User: The site on this target, a tail fiber assembly protein from Enterobacterales, features a tyrosine in a loop beside a set of strands. Here are the target and an 87-residue minibinder.

Target: MSFKMNEAAQTIKIYNLRADTQEFIGAGDAYIAPHTGLPAYCTDIEPPKIPDNHVAIFDEKKLLWTLVEDHRSKTVYDTRTGNAITVTEIGPLPDHSTSLSPDGVYQKWNGKAWCFSVKN

Starting binder: GVRVKEIEVTIAGLPLKLIFQESDGRLAVKVRDLDNPDKLYSLAYYEPEDPEEEPVLTPYVPPKDLDTVLRIKDEVKRLMEEFLRER

A model of the two together, with the target as the first chain:
């Protein structure tokens, strides 16, 4: 539902957006002066319920929400190299990654676990 | 470009998270009371397409008492001006 200006003041529920990612960052109430539009970086369109490890991203052109995986701040391990990866971007986990940390040198990923191996 | 700066401050005894957001000169400041974190409010905005227009400060969350609201608005205005001067 798109917002319409009114000649009387309104208090309406708004859904705030992070300006860089367009992700939902919290709902609140807004006081709207007569003949005034919505505050910046919000919408009056309610997001869907957001599952764990997801965020809702708002498309201002289509006026709709999309649920996207969000694993930011998690550490995962590249299954090919054992190197740690800190996730910094919205989206699914990287390909070839596991949450299981290798337990030392000479660890090779077998599809389910890290296993000791001295062969390259 | 787009700038987002989040800071945590205590104003009038309230622990607040402030989110300063600017894109193409269009500024908004959102505020969350960390003791009552369910809601995020839009506290201030500034529209650059009219460069002579002053930033608009909007009401903070009822039911805060008036003295507390004014103290929050005063400090946020100071922080907003600082944010706008930064590059």
């Amino acid at each position: 539902m798109s917002f319409k200006m009114n000649e009387a003041a309104q208090t309406i529920k708004i859904y705030n957006l992070r300006a860089d990612t367009q992700e939902f960052i919290g709902a609140g109430d807004a006081y709207i002066a007569p003949h005034t539009g919505l505050p910046a970086y919000c919408t009056d369109i309610e997001p869907p319920k957001i599952p764990d490890n997801h965020v809702a991203i708002f498309d201002e052109k289509k006026l709709l929400w999309t649920l996207v995986e969000d694993h930011r701040s998690k550490t995962v391990y590249d299954t090919r190299t054992g190197n740690a990866i800190t996730v910094t971007e919205i989206g699914p986990l990287p390909d070839h990654s596991t949450s299981l940390s290798p337990d030392g040198v000479y660890q090779k990923w077998n599809g389910k676990a890290w296993c000791f191996s001295v062969k390259n | 470009g787009v700038r987002v700066k989040e800071i945590e401050v205590t104003i009038a005894g309230l622990p607040l998270k402030l989110i300063f957001q600017e894109s193409d000169g269009r500024l908004a400041v959102k505020v969350r009371d960390l003791d009552n974190p369910d809601k995020l409010y839009s506290l201030a905005y500034y529209e650059p397409e009219d460069p002579e227009e002053e930033p608009v400060l909007t009401p903070y969350v009822p039911p805060k008492d008036l003295d507390t609201v004014l103290r929050i608005k005063d400090e946020v205005k100071r922080l907003m001006e600082e944010f706008l001067r930064e590059r």

How do they meet?

Reply: All structures here are computed, and every statement about binding rests on a prediction, not a measurement. Binder Q21, S23, A28 and K30 surround that tyrosine, target Y41, while binder L40 lies against target N16, I25 and G26. Each mutant is compared with the template, the best binder so far.

User: What about E to Q at position 6 with K to F at position 39?

Reply: This is expected to reduce affinity sharply, and no reliable pose emerges. The template's E6 and K39 form salt bridges with target R18 and D29, which neutral replacements cannot make.

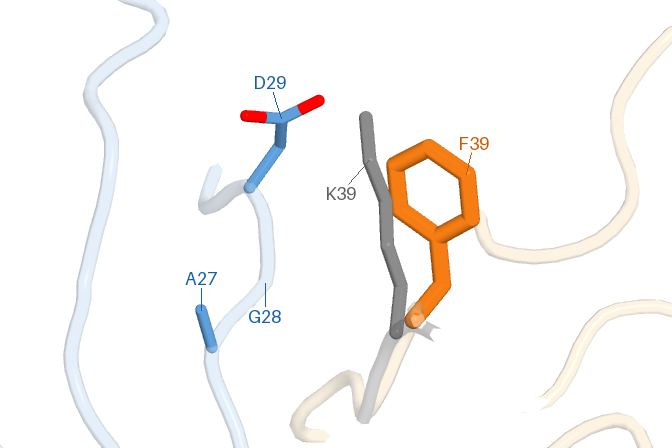
K to F at position 39 near target A27, G28 and D29, with the old side chain gray, the new one orange and target residues blue. Here and below, any dashes link polar atoms that lie close in one sampled model; some don't hold up in repeat predictions, and the text doesn't count them.

User: And Q to Y at position 21 with S to F at position 23?

Reply: The predicted effect is strongly negative, leaving the pose uncertain. Binder Q21 normally hydrogen-bonds to the backbone of target L17 and A19, and binder S23 touches target Y41. Two rings may crowd this spot.

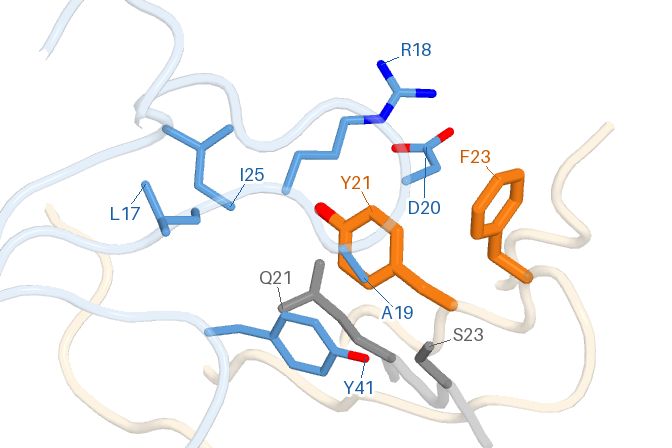
Q to Y at position 21 and S to F at position 23 near target L17, A19 and Y41.

User: K to R at position 30 with L to P at position 40?

Reply: Predicted affinity falls steeply, with no dependable pose. Both original residues hydrogen-bond to target N16, and the L40 backbone pairs with target A27. Proline lacks a backbone NH and could disrupt that pairing.

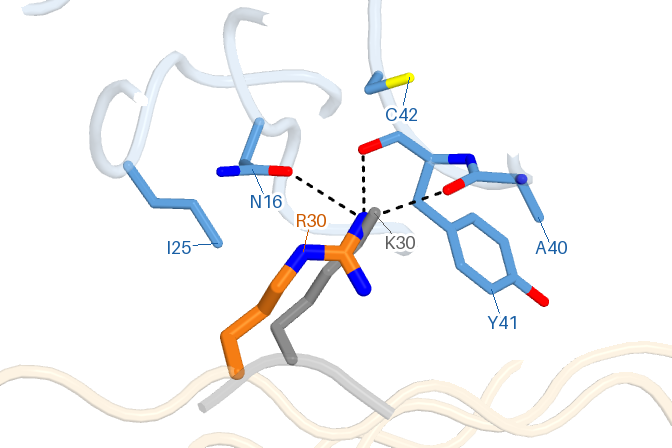
K to R at position 30 near target N16, A40 and Y41.

User: I to Y at position 19 with S to F at position 23?

Reply: The predicted effect is negative. Binder Y19 gains packing against target I25, but F23 packs against target A19 and D20 instead of Y41, and binder R26 loses its backbone hydrogen bond to that tyrosine. Since a pose survives with F23, the earlier collapse probably involved position 21.

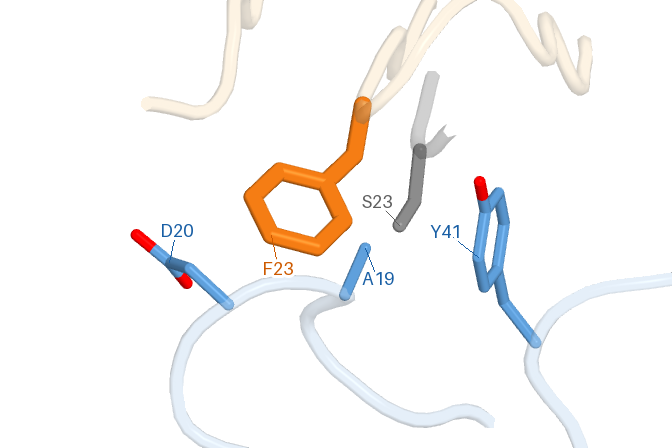
S to F at position 23 near target A19, D20 and Y41.

User: S to E at position 23 with K to L at position 39?

Reply: Affinity is expected to drop greatly, and the binder finds no convincing placement. A charge replaces the small serine beside target Y41, and leucine cannot pair with target D29. Either could matter.

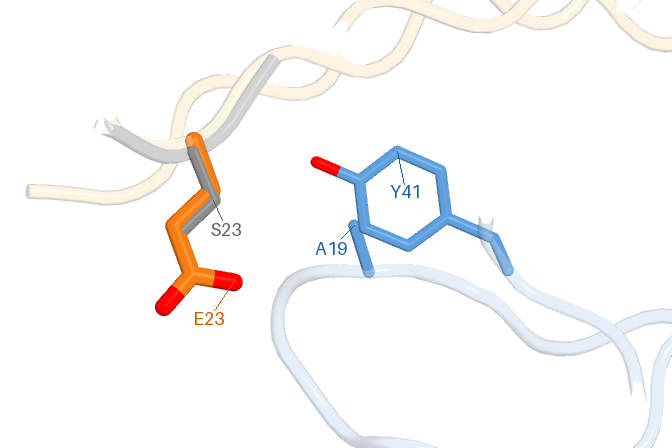
S to E at position 23 near target A19 and Y41.

User: A to R at position 28 with R to M at position 32?

Reply: These mutations are expected to reduce affinity. Binder R28 rests on target A40 instead of Y41, and M32 lacks arginine's hydrogen bond to the target I25 backbone. Binder S23 and R26 also lose their hydrogen bonds to target Y41.

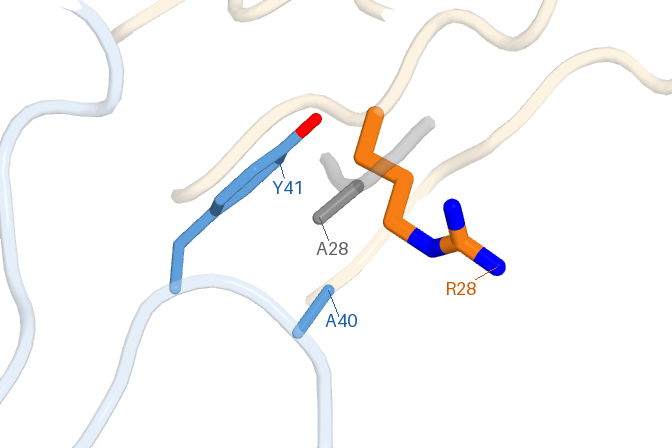
A to R at position 28 near target A40 and Y41.

User: E to D at position 6 with A to E at position 28?

Reply: The predicted effect is neutral. Binder D6 keeps the salt bridge to target R18, while E28 only grazes target Y41. New backbone pairing between binder D38 and target A27 may offset hydrogen bonds lost at target A40 and Y41.

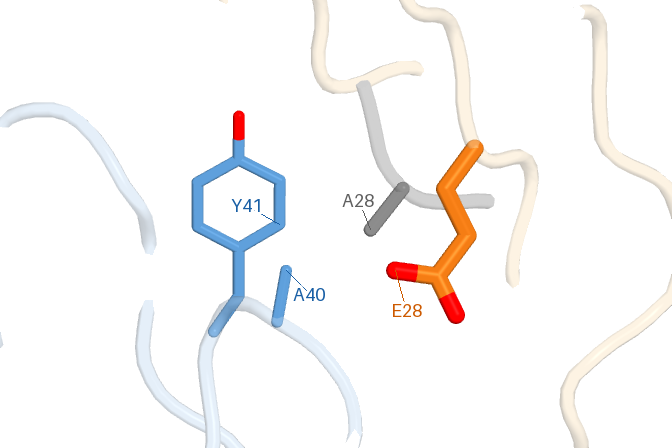
A to E at position 28 near target A40 and Y41.

User: L to Y at position 40 with S to Y at position 42?

Reply: The predicted effect is heavily negative, without a trustworthy pose. Binder L40 and S42 sit against target I25 and P39 respectively, where two tyrosines may not fit together.

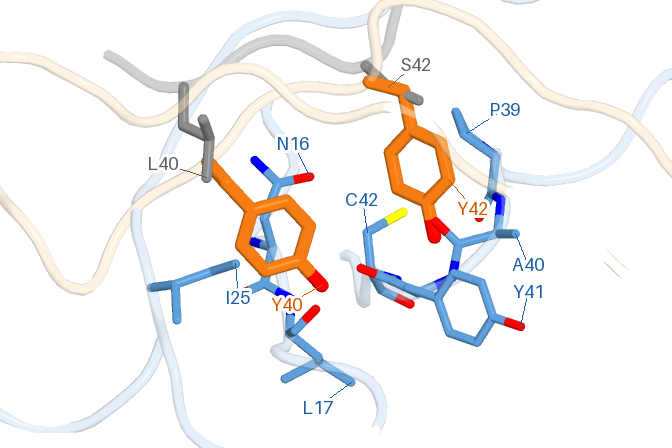
L to Y at position 40 and S to Y at position 42, laid onto the template's pose near target N16, I25 and P39.

User: E to Q at position 6 with A to R at position 28?

Reply: Expected affinity is essentially unchanged. The pose shifts, and neither new residue keeps a steady target contact, so the contacts don't explain this tolerance. It hints that positions 39 and 32 drove the earlier losses involving these mutations.

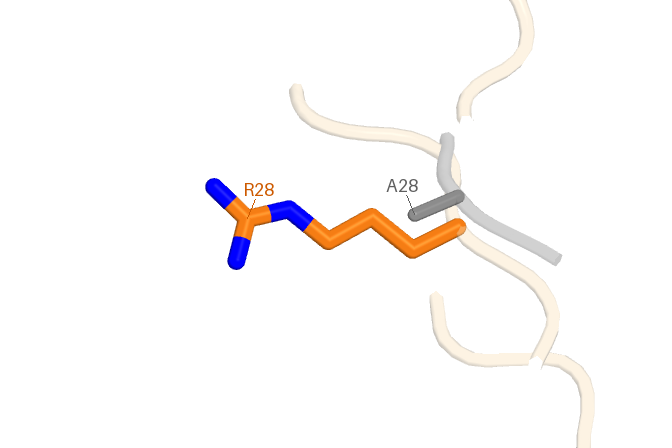
A to R at position 28, with the old binder laid onto the new pose and no target residue close enough to draw.

User: Q to V at position 21 with L to K at position 27?

Reply: A large reduction in affinity is predicted, with no settled pose. Valine cannot make glutamine's hydrogen bonds to target L17 and A19. Binder L27 has no steady target contact, but a charge there might disturb the fold.

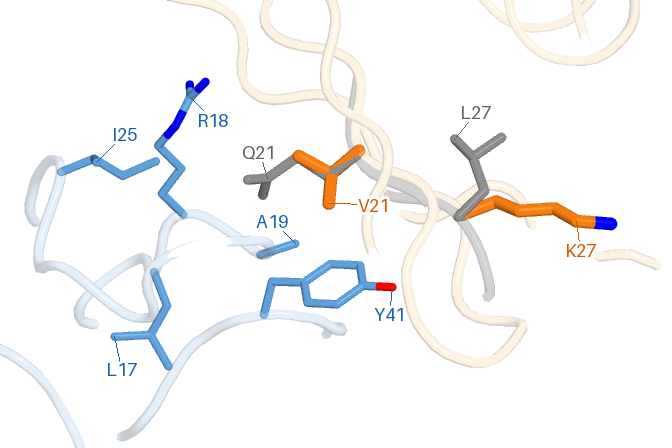
Q to V at position 21 and L to K at position 27, laid onto the template's pose near target L17, A19 and Y41.

User: L to F at position 40 with Y to R at position 45?

Reply: This mutant is expected to reduce affinity. Binder F40 keeps its backbone bonds and its contact with target I25, but not leucine's packing on target N16 and G26. Binder K30 slips off target Y41 and R32 loses its hydrogen bond. Position 45 makes no steady contact either way.

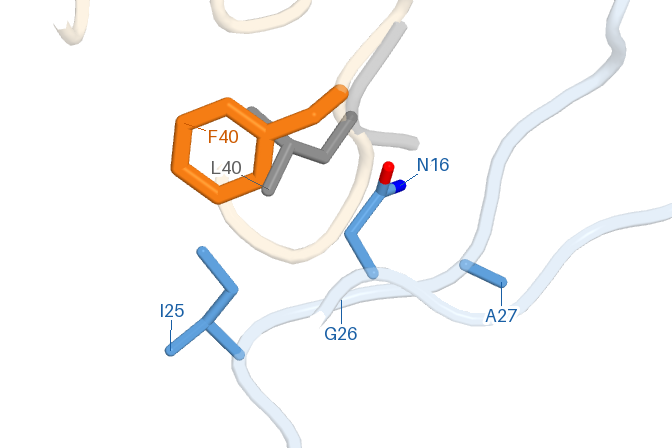
L to F at position 40 near target N16, I25, G26 and A27.

User: Q to I at position 21 with L to Q at position 40?

Reply: The predicted effect is severely negative, and the pose is unresolved. The swap removes a hydrogen-bonding side chain beside the target backbone and puts a polar one by hydrophobic target I25, plausibly mismatching both spots.

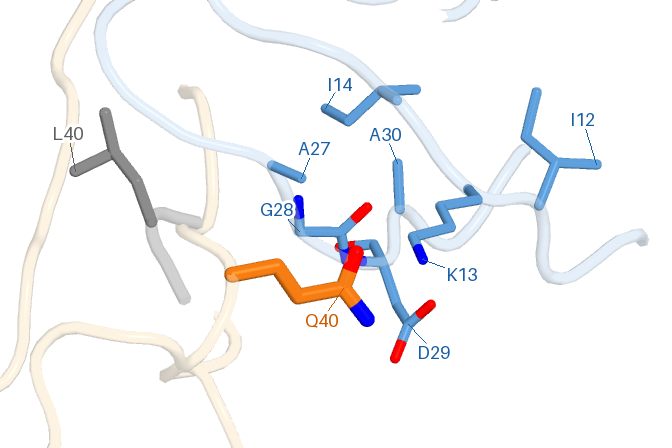
L to Q at position 40, laid onto the template's pose near target I14, A27 and D29.

User: L to R at position 40 with Y to L at binder position 41?

Reply: Affinity is expected to fall substantially. In a shifted pose, binder R40 leaves target I25 and approaches target K13, a probably repulsive pairing. Binder L41 loses tyrosine's faint contact with target D29.

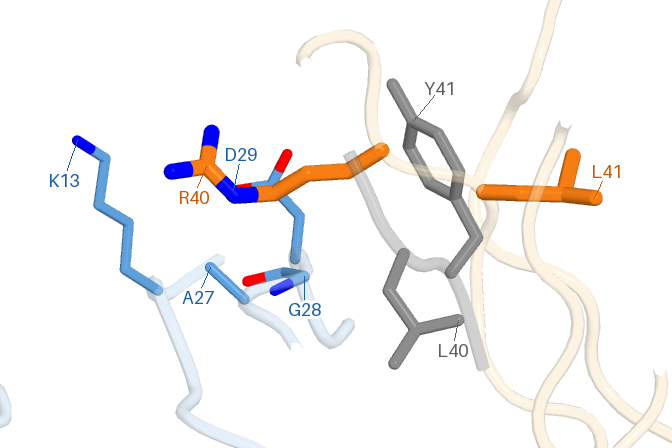
L to R at position 40 and Y to L at position 41 near target K13, A27 and D29, with the old binder laid onto the new pose.

User: A to V at position 28 with Y to R at position 45?

Reply: Little change in affinity is predicted. Valine still packs against target Y41 and R45 makes no steady contact, although binder Q21, S23 and R26 lose hydrogen bonds.

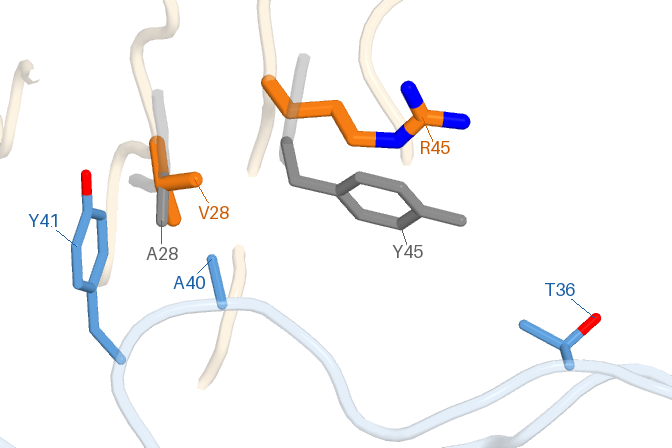
A to V at position 28 and Y to R at position 45 near target T36, A40 and Y41.

User: E to I at position 6 with A to K at position 12?

Reply: This is expected to enhance affinity greatly, and it becomes the template. Binder I6 only brushes target R18 and K12 makes no steady contact, so the benefit looks indirect. Binder Y60 now pairs backbones with target Y31 and packs against target I32, and binder S42 hydrogen-bonds to target N16. The salt bridges to target R18 and D29 disappear.

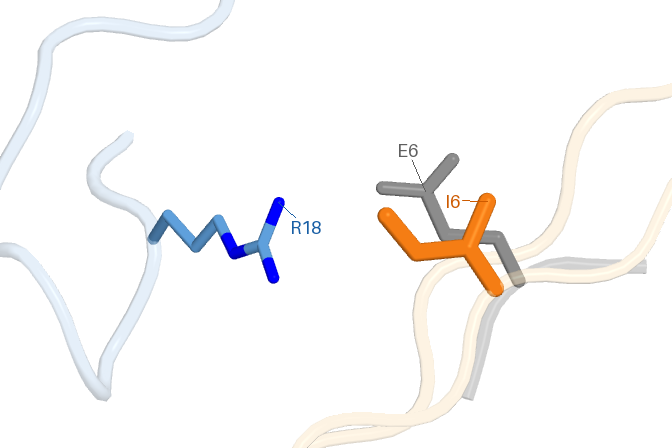
E to I at position 6 near target R18.

User: L to E at position 40 with V to P at position 61?

Reply: The predicted effect is strongly negative, with no credible pose. A charge replaces the leucine packed against target N16 and I25. Proline, replacing a valine that skims target D29 and Y31, might also distort the loop carrying binder Y60.

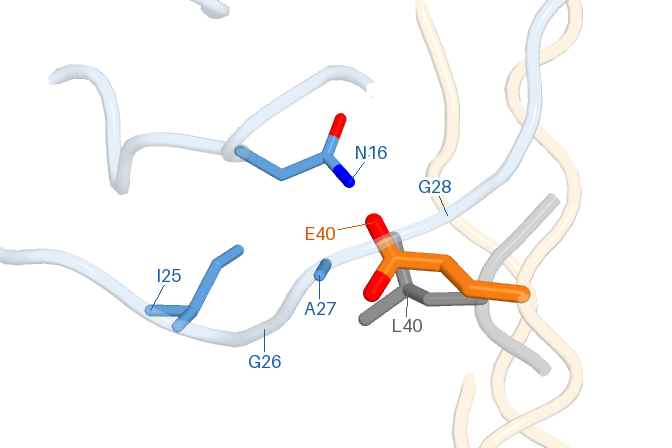
L to E at position 40, laid onto the template's pose near target N16, I25 and G26.

User: L to F at position 40 with A to Q at position 44?

Reply: The predicted effect is positive, and this mutant becomes the template. Binder F40 extends leucine's packing to target G26 and A27. Where alanine made no steady contact, Q44 reaches target P39 and hydrogen-bonds to the target A40 backbone. Neither earns sole credit, especially as F40 appeared in an earlier loss.

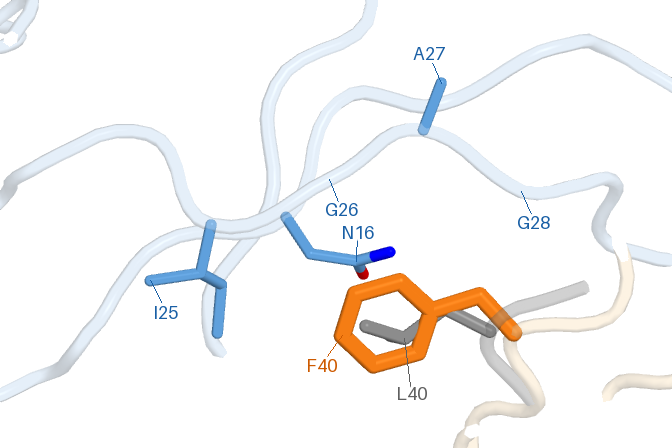
L to F at position 40 near target N16, I25, G26 and A27.

User: I to E at position 6 with E to D at position 22?

Reply: Expected affinity holds level, so the template stays. The salt bridge to target R18 returns, and position 22 still only grazes target Y41. This suggests isoleucine isn't essential to the earlier gain, which may owe more to binder K12.

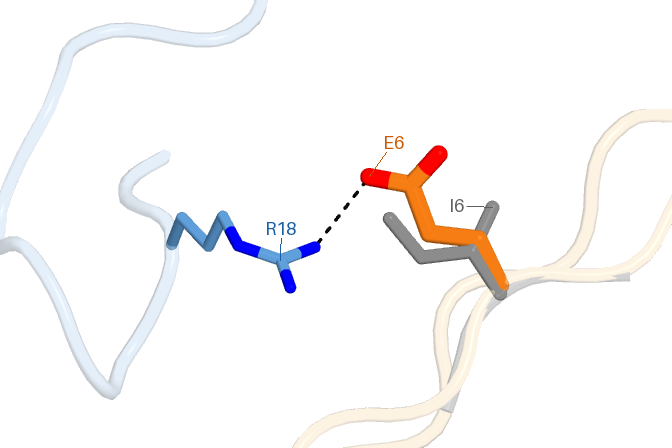
I to E at position 6 near target R18.

User: Which design is best overall, and what does this target want?

Reply: The best carries I6, K12, F40 and Q44, with a confidently modelled interface and far higher predicted affinity than the start.

Final binder: GVRVKIIEVTIKGLPLKLIFQESDGRLAVKVRDLDNPDKFYSLQYYEPEDPEEEPVLTPYVPPKDLDTVLRIKDEVKRLMEEFLRER

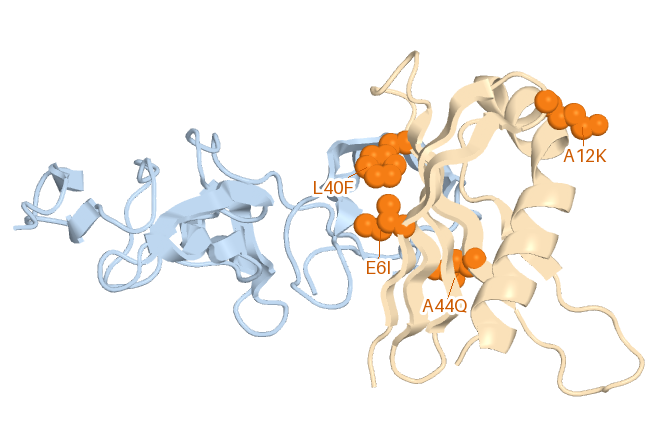
The final complex, with the target pale blue, the binder pale orange and side chains differing from the start as orange spheres.

The predictions favor surrounding target Y41 with a hydrogen-bonding Q21, a small S23 and a long, polar K30, while binder R32 bonds to the target I25 backbone. They favor a hydrophobic side chain at position 40 over target I25, here phenylalanine, accompanied by Q44 reaching the target A40 backbone and Y60 pairing with target Y31. Positions 6 and 28 appear tolerant, and the salt bridges dispensable.

They disfavor proline, polar or charged residues at position 40, replacing Q21, bulk or charge at position 23, and hydrophobic residues at position 39. Because mutations come in pairs, each single-position preference remains an inference.